# Mutating a minibinder against a Sphaerisporangium ester cyclase

The target was an ester cyclase from Sphaerisporangium.

Target sequence: MSETREVMVRLTEAYNGHDVEEITRCYAPRAVTVAPGGIAEGLDEIYSYYAEWIGAFPDSVVTPSLLVTAGESTILEFMVTGTHTGSLILAEGEVAEATGRPIAIRCCSVCTVENGAVSSHRLYYDQLELAAQLGYPMPSRDRAF

Starting binder sequence: MSEELERRAEVLLEPALEGVKDEEKREKLREAILELVRSEDFPEDGNSEEVEEIFPDDPEEIERGKAIGRYVLRRVKKYLQ

Predicted starting complex, target first:
């Protein structure tokens, strides 16, 4: 198993163990994570990013479906499933207090792995899909006919 | 308005502050950040001077506190309209 694959497996296992400190140990000290909700720079900001997600979905599970590695670059496609039992900020800034609703969100992460740690993490998922699953559809613009 | 911005800040602060061990310092940091949010003041450094006053003796707590401030204020500022 390549070093890059091992790091991605470890990150997935840390997330599924819901131990935010262990999750951050998968990252380089100056790592940058870019997600639809914003940027987290460095380990302590990455901690805060994951703390919100795991707080909102403490039973969430990452289920990988594809892992591709090319040199230091890797792509992980996965599903996040869970139950919405903590507060989360949605795309338009609306606070979604616990709804009890389930989620199943298709995600893709593009990572750079250097020296056994993630140094760059770009996370992609559909924020409209997430909001809709929680019962919070995006404010619509009127459409002309 | 500032009430909604404050709600957003509280949502982000609650889980992030679990990384700050001292309960009294947690509360000081929470209030310092909320006061900035209520005033619609979003310093890029996460209110580093006040954080250093809250955590005078522990470099790791200082860095954690500054990061909480930077992250929360950046996230809340993103939704300012």
């Amino acid at each position: 198993m390549s070093e890059t694959r091992e790091v991605m497996v470890r990150l997935t296992e840390a997330y599924n163990g819901h131990d935010v400190e262990e999750i951050t140990r998968c990252y380089a000290p100056r790592a940058v994570t870019v997600a639809p909700g914003g940027i987290a720079e460095g380990l302590d900001e990455i901690y805060s990013y994951y703390a919100e997600w795991i707080g909102a979905f403490p039973d969430s599970v990452v289920t990988p479906s594809l892992l591709v590695t090319a040199g230091e670059s890797t792509i992980l496609e996965f599903m996040v499933t869970g139950t919405h039992t903590g507060s989360l900020i949605l795309a338009e800034g609306e606070v979604a207090e616990a709804t009890g609703r389930p989620i199943a969100i298709r995600c893709c992460s593009v990572c750079t792995v250097e020296n056994g740690a993630v140094s760059s993490h770009r996370l992609y998922y559909d924020q409209l899909e997430l909001a809709a699953q929680l019962g919070y559809p995006m404010p619509s613009r009127d459409r002309a006919f | 308005m500032s009430e909604e911005l404050e709600r957003r800040a509280e949502v982000l602060l609650e889980p992030a502050l679990e990384g700050v061990k001292d309960e009294e310092k947690r509360e000081k940091l929470r209030e310092a950040i909320l006061e900035l949010v209520r005033s619609e003041d979003f310093p890029e450094d996460g209110n580093s001077e006040e954080v250093e006053e809250i955590f005078p003796d522990d470099p790791e707590e200082i860095e954690r506190g500054k990061a909480i401030g930077r992250y929360v204020l950046r996230r809340v500022k993103k939704y300012l309209q």

All structures and effects described here were computed rather than measured, with each variant judged by comparing its predicted interface with that of the baseline, the best design up to that point.

## 1. Arginine 8 to tyrosine and tyrosine 71 to phenylalanine

Mutating the binder's arginine 8 to tyrosine and tyrosine 71 to phenylalanine was predicted to diminish binding sharply. In helix 1, Arg8 had rested against the target's Ile89 and Gly93 and hydrogen bonded to the Gly93 backbone. Tyrosine kept the packing but lost the bond.

In helix 4, Tyr71 had lain across the target's Ala40, Glu45, Ser48 and Tyr49, whereas phenylalanine, which lacks the hydroxyl, held only Ser48 and Tyr49. Smaller contacts shifted elsewhere too. Either mutation could have been responsible, and neither was kept.

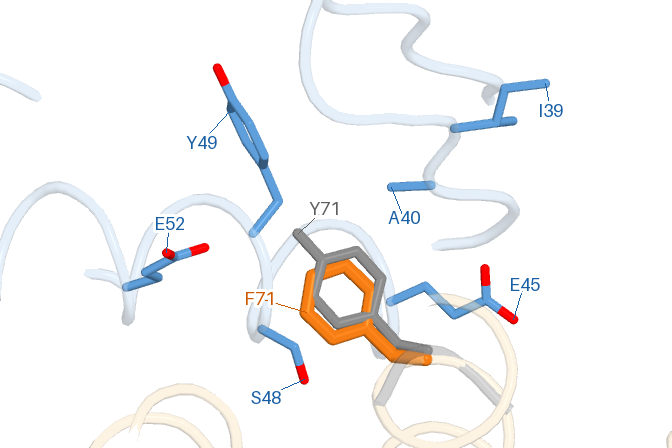
Tyrosine 71 to phenylalanine near the target's Ala40, Glu45, Ser48 and Tyr49, with the old side chain in gray, the new one in orange and target residues in blue. Each close-up shows one of several predicted models, with close polar atoms joined by dashes; some don't hold up in repeat predictions, and the text doesn't count them.

## 2. Leucine 80 to alanine

Changing leucine 80 to alanine, near the end of the binder's helix 4, was predicted to boost binding. Neither side chain made lasting contact with the target, so the contacts did not explain the gain. The smaller residue may have let the helix settle differently. Ala80 became part of the baseline.

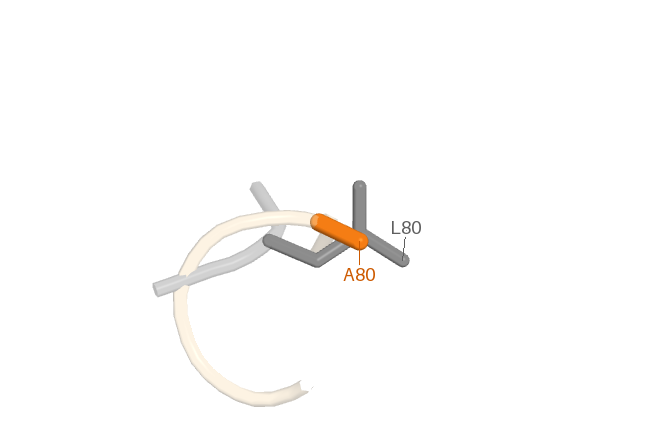
Leucine 80 to alanine, with no target residue near enough to appear.

## 3. Arginine 74 to tryptophan

With arginine 74 mutated to tryptophan, predicted binding diminished greatly. From helix 4, the binder's Arg74 had formed a salt bridge with the target's Glu45 and a hydrogen bond to the backbone of Ile39, in a strand. Arginine suits such a site because its long side chain ends in a positive group with several hydrogen bond donors.

Tryptophan lay against the target's Gly38 and Ile39 but made neither polar interaction. Its packing was apparently a poor substitute, and Arg74 stayed.

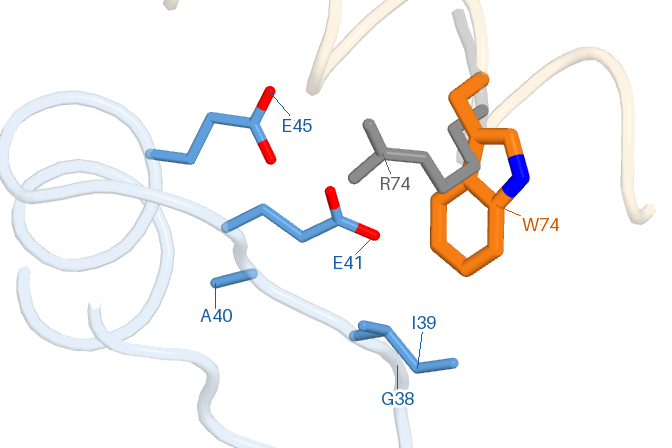
Arginine 74 to tryptophan beside the target's Gly38, Ile39 and Glu45.

## 4. Glycine 19 to leucine and glutamate 63 to leucine

This variant combined glycine 19 to leucine with glutamate 63 to leucine, and it was predicted to diminish binding substantially. The backbone of the binder's Gly19, in helix 1, had hydrogen bonded to the target's Tyr47. Leucine traded that bond for side-chain contact with Asp44 and Tyr47.

In helix 4, Leu63 removed a negative charge from beside the target's Asp44, which looked helpful. However, the binder's Arg64 lost its salt bridge to the target's Glu21, while the binder's Lys21 gained one to it. The added bulk at position 19 may have unsettled this region, though the mutations were not separated. Both were dropped.

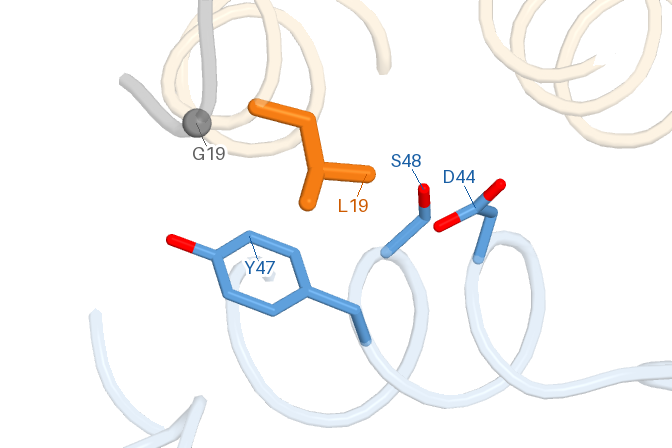
Glycine 19 to leucine next to the target's Asp44, Tyr47 and Ser48.

## 5. Glutamate 63 to lysine

Glutamate 63 to lysine left predicted binding essentially unchanged. Reversing the binder's charge removed the like-charge pairing with the target's Asp44, but lysine only grazed that residue and formed no salt bridge. The original repulsion probably cost little, and the baseline kept Glu63.

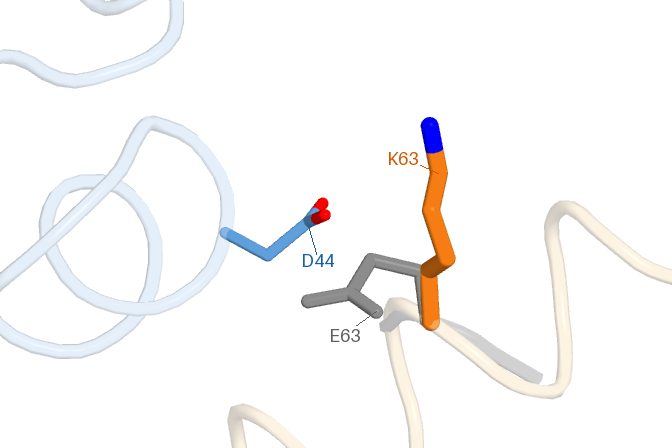
Glutamate 63 to lysine near the target's Asp44.

## 6. Arginine 64 to aspartate

A steep drop in binding was predicted for arginine 64 to aspartate. The binder's Arg64, in helix 4, had formed salt bridges with the target's Glu21 and Asp44. Aspartate lost both and placed a negative charge close to Asp44, and the binder's Tyr71 also slipped away from the target's Ala40.

Unlike its neighbor at position 63, Arg64 was well placed to pair with these acidic residues, which likely explains why its charge mattered so much more. It was retained.

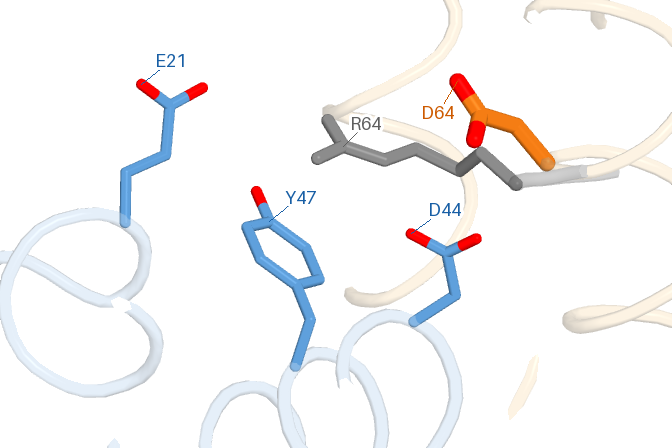
Arginine 64 to aspartate, shown with the target's Glu21, Asp44 and Tyr47.

## 7. Arginine 74 to glutamate and lysine 78 to leucine

Together, arginine 74 to glutamate and lysine 78 to leucine were predicted to diminish binding severely. Neither new residue in the binder's helix 4 stayed in touch with the target. Glu74 gave up arginine's links to the target's Ile39 and Glu45, and Leu78 could not replace lysine's hydrogen bond to the backbone of the target's Gly37.

The pair also made the binder more negative opposite an acidic surface. Losing Arg74 could plausibly account for much of the effect, but the share of each mutation was unknown. The baseline stood.

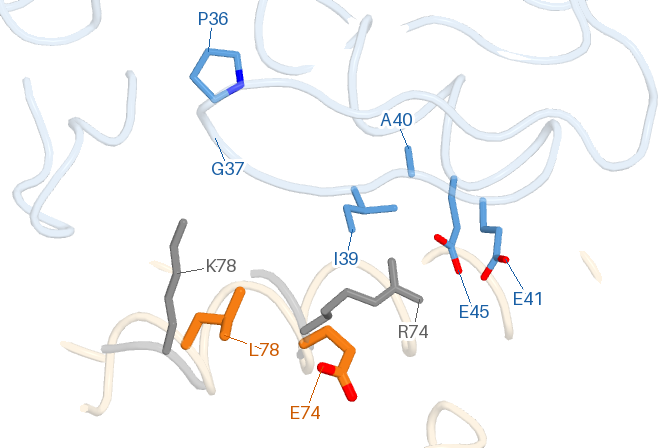
Arginine 74 to glutamate and lysine 78 to leucine, with the target's Gly37, Ile39 and Glu45.

## 8. Arginine 7 to phenylalanine and arginine 64 to leucine

Mutating arginine 7 to phenylalanine and arginine 64 to leucine was also predicted to diminish binding heavily. In the binder's helix 1, Arg7 had leaned on the target's Val95 and formed a salt bridge with Glu97. Phenylalanine touched both but could not pair with the charge.

Likewise, Leu64 sat against the target's Asp44 without arginine's salt bridges to it and Glu21. Putting nonpolar groups beside carboxylates probably hurt, since they displace water without replacing its hydrogen bonds. Neither mutation went forward.

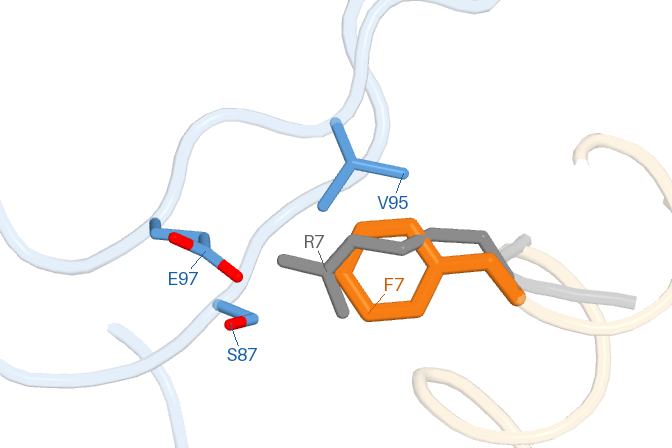
Arginine 7 to phenylalanine alongside the target's Ser87, Val95 and Glu97.

## 9. Arginine 74 to serine

Arginine 74 to serine was predicted to diminish binding, though less than tryptophan had. Serine is polar, but it is short and uncharged, and it made no persistent contact with the target's Ile39 or Glu45.

That both a small and a large replacement fared worse suggested that the binder depended on arginine's particular interactions. Tryptophan may have paid an extra price for its bulk. Arg74 remained.

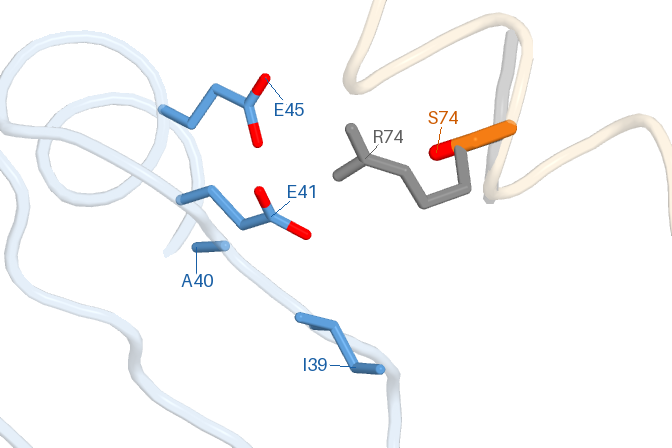
Arginine 74 to serine, shown with the target's Ile39 and Glu45.

## 10. Arginine 74 to tryptophan and arginine 75 to glutamate

Pairing arginine 74 to tryptophan with arginine 75 to glutamate diminished predicted binding drastically. The binder could not be placed reliably on the target, so no new contacts could be read.

In the baseline, the binder's Arg75 had hydrogen bonded to the backbone of the target's Gly37 and formed a salt bridge with Glu52, a residue that glutamate would be expected to repel. Removing both neighboring arginines may have left helix 4 poorly anchored. The variant was set aside.

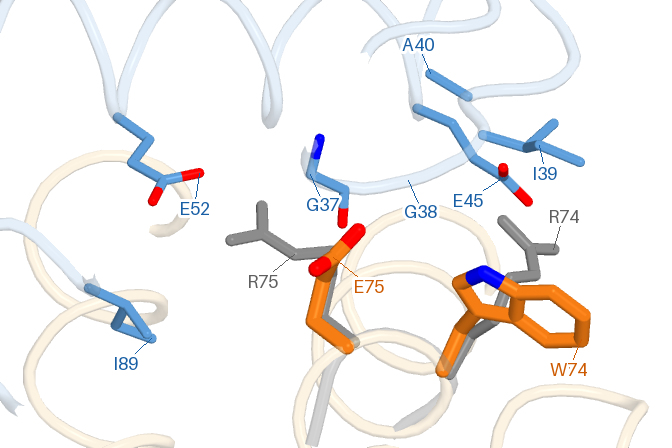
Arginine 74 to tryptophan and arginine 75 to glutamate, overlaid on the baseline's pose, with the target's Gly37, Ile39, Glu45 and Glu52.

## 11. Alanine 67 to proline and tyrosine 71 to phenylalanine

For alanine 67 to proline with tyrosine 71 to phenylalanine, the prediction was greatly diminished binding. Again the binder's position was too uncertain for its contacts to be interpreted.

The binder's Ala67 had sat against the target's Asp44 and Glu45, one helical turn from Tyr71. Proline lacks the backbone hydrogen bond donor that a helix needs, so it may have distorted helix 4. Phe71 had also appeared in the first variant, however, and could have contributed. Both were discarded.

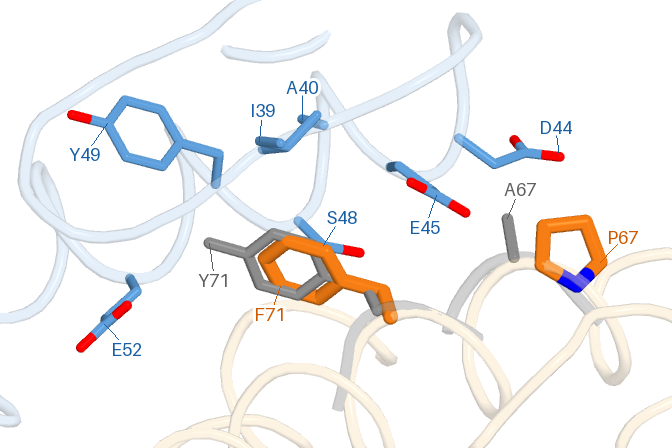
Alanine 67 to proline and tyrosine 71 to phenylalanine, facing the target's Asp44, Glu45, Ser48 and Tyr49.

## 12. Glutamate 18 to lysine and alanine 67 to glycine

Glutamate 18 to lysine, combined with alanine 67 to glycine, was predicted to boost binding. Position 18, in the binder's helix 1, only brushed the target's Tyr47 before and after. Gly67 made lighter contact with the target's Asp44 and Glu45 than alanine had and just reached Ser48.

Nearby, the binder's Arg64 now lay against the target's Tyr47, and its Arg70 against Glu45. Removing a methyl group may have let helix 4 nestle closer, while lysine may have suited the acidic surface from a distance. Neither could be credited alone, and both joined Ala80 in the baseline.

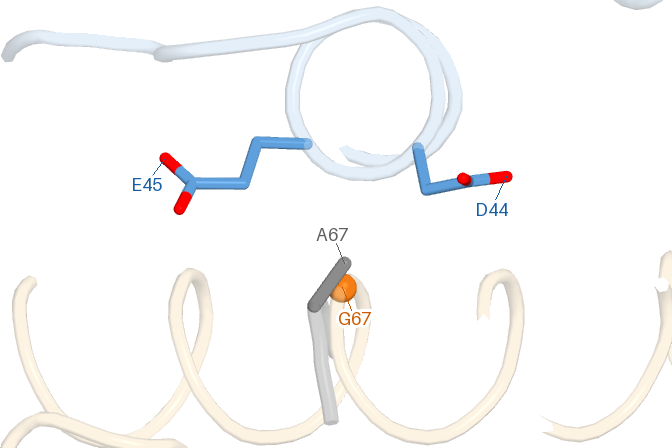
Alanine 67 to glycine opposite the target's Asp44 and Glu45.

## 13. Lysine 78 to glutamine

Predicted binding held about steady when lysine 78 was changed to glutamine. In the updated baseline, the binder's Lys78 only skimmed the target's Gly37, and glutamine did the same. A positive charge seemed dispensable here, but with nothing gained, Lys78 stayed.

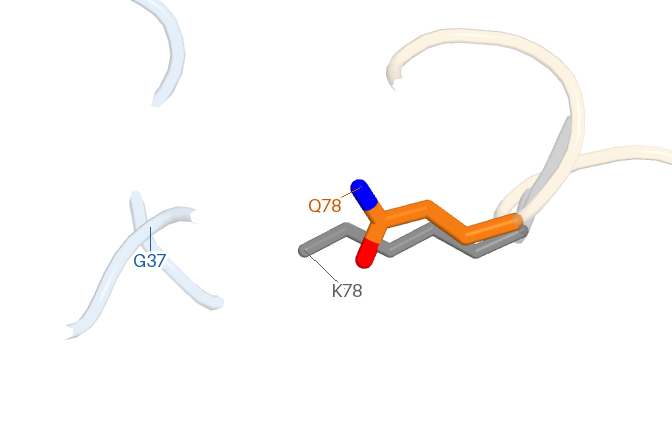
Lysine 78 to glutamine near the target's Gly37.

## 14. Arginine 74 to threonine and tyrosine 79 to alanine

The variant with arginine 74 to threonine and tyrosine 79 to alanine was predicted to diminish binding considerably. Like serine, threonine lost the bonds to the target's Ile39 and Glu45. The binder's Tyr79 had covered the target's Ile89 and Gly93 from the end of helix 4, and alanine was too short to do so.

The drop was larger than for serine alone, hinting that the aromatic ring mattered, although the replacement at position 74 and the baseline both differed. Neither mutation was adopted.

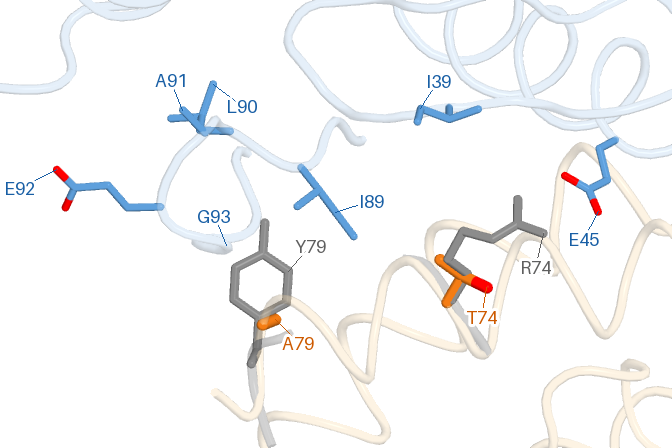
Arginine 74 to threonine and tyrosine 79 to alanine, with the target's Ile39, Glu45, Ile89 and Gly93.

## 15. Arginine 8 to tyrosine and arginine 74 to leucine

Binding was predicted to diminish markedly with arginine 8 to tyrosine and arginine 74 to leucine. As before, the binder's Tyr8 stayed against the target's Ile89 and Gly93 but lost the backbone hydrogen bond, while Leu74 fell out of contact.

Packing also thinned elsewhere, as the binder's Arg7, Val11 and Tyr71 lost touch with the target's Val95, Leu88 and Ala40, respectively. Because replacing Arg74 had been costly by itself, the role of Tyr8 remained uncertain. The baseline was unchanged.

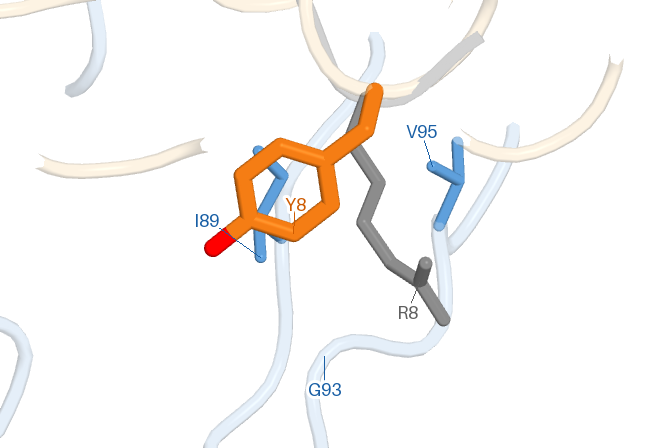
Arginine 8 to tyrosine beside the target's Ile89, Gly93 and Val95.

## 16. Arginine 26 to lysine

Arginine 26 to lysine, in the binder's helix 2, was predicted to diminish binding sharply. The mutation preserved the charge, and neither residue engaged the target, so direct contacts offered no explanation.

Along helix 1, though, the binder's Val11 and Pro15 lost contact with the target's Leu88 and Glu52, and Gly19 lost its hydrogen bond to Tyr47. Meanwhile the binder's Lys78 and Tyr79 picked up the target's Pro36 and Glu92. Arg26 may have helped hold helix 1 in position, and it was kept.

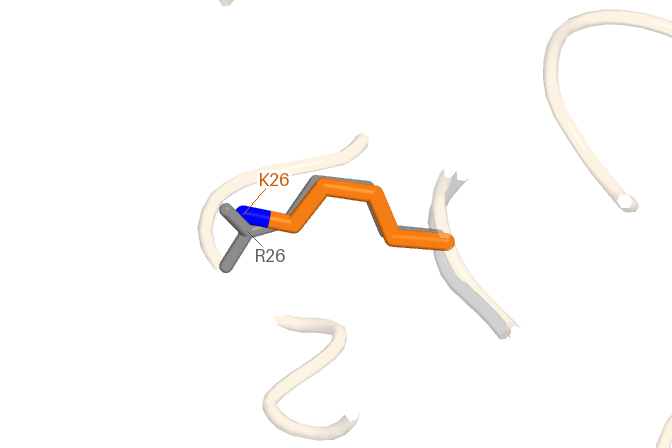
Arginine 26 to lysine, with no target residue within drawing range.

## What the predictions favored for this target

The best design overall was variant 12, which carried leucine 80 to alanine, glutamate 18 to lysine and alanine 67 to glycine. It had a confidently modelled interface and was predicted to bind better than the starting design.

Final binder sequence: MSEELERRAEVLLEPALKGVKDEEKREKLREAILELVRSEDFPEDGNSEEVEEIFPDDPEEIERGKGIGRYVLRRVKKYAQ

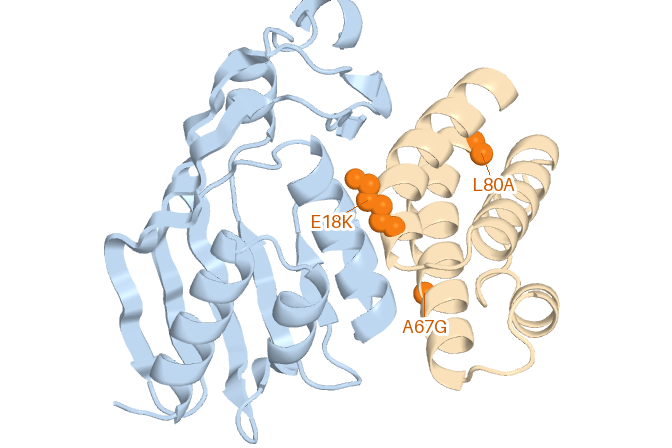
The final complex, with the target in pale blue, the binder in pale orange and the mutated positions as orange spheres.

Above all, the predictions favored long, positive side chains on helix 4, facing the target's acidic residues. The clearest cases were the binder's Arg64, paired with the target's Glu21 and Asp44, and Arg74, which linked Glu45 and the Ile39 backbone. The binder's Arg70 and Arg75 added salt bridges to Glu45 and Glu52, though neither was tested alone.

Helix 1 supplied much of the nonpolar contact. The binder's Val11 and Leu12 met the target's patch around Ile89, and Pro15 and Ala16 sat against the target helix spanning Ser48 to Glu52. The binder's Arg7, Arg8 and Gly19 made polar links to the target's Glu97, Gly93 and Tyr47. From helix 4, Tyr79 also covered Ile89, while Tyr71 lay over Ala40, Glu45, Ser48 and Tyr49 and, in the final design, hydrogen bonded to Glu52. The evidence for these positions came from modelled contacts or paired mutations, so it was less direct.

The best design had small residues at binder positions 67 and 80 and lysine at 18, while positions 63 and 78 each tolerated a polar substitution. The predictions argued against replacing interface arginines with acidic, nonpolar or short residues, and more tentatively against proline at 67 or bulk at 19. They also favored keeping Arg26, where even a conservative change away from the target was costly.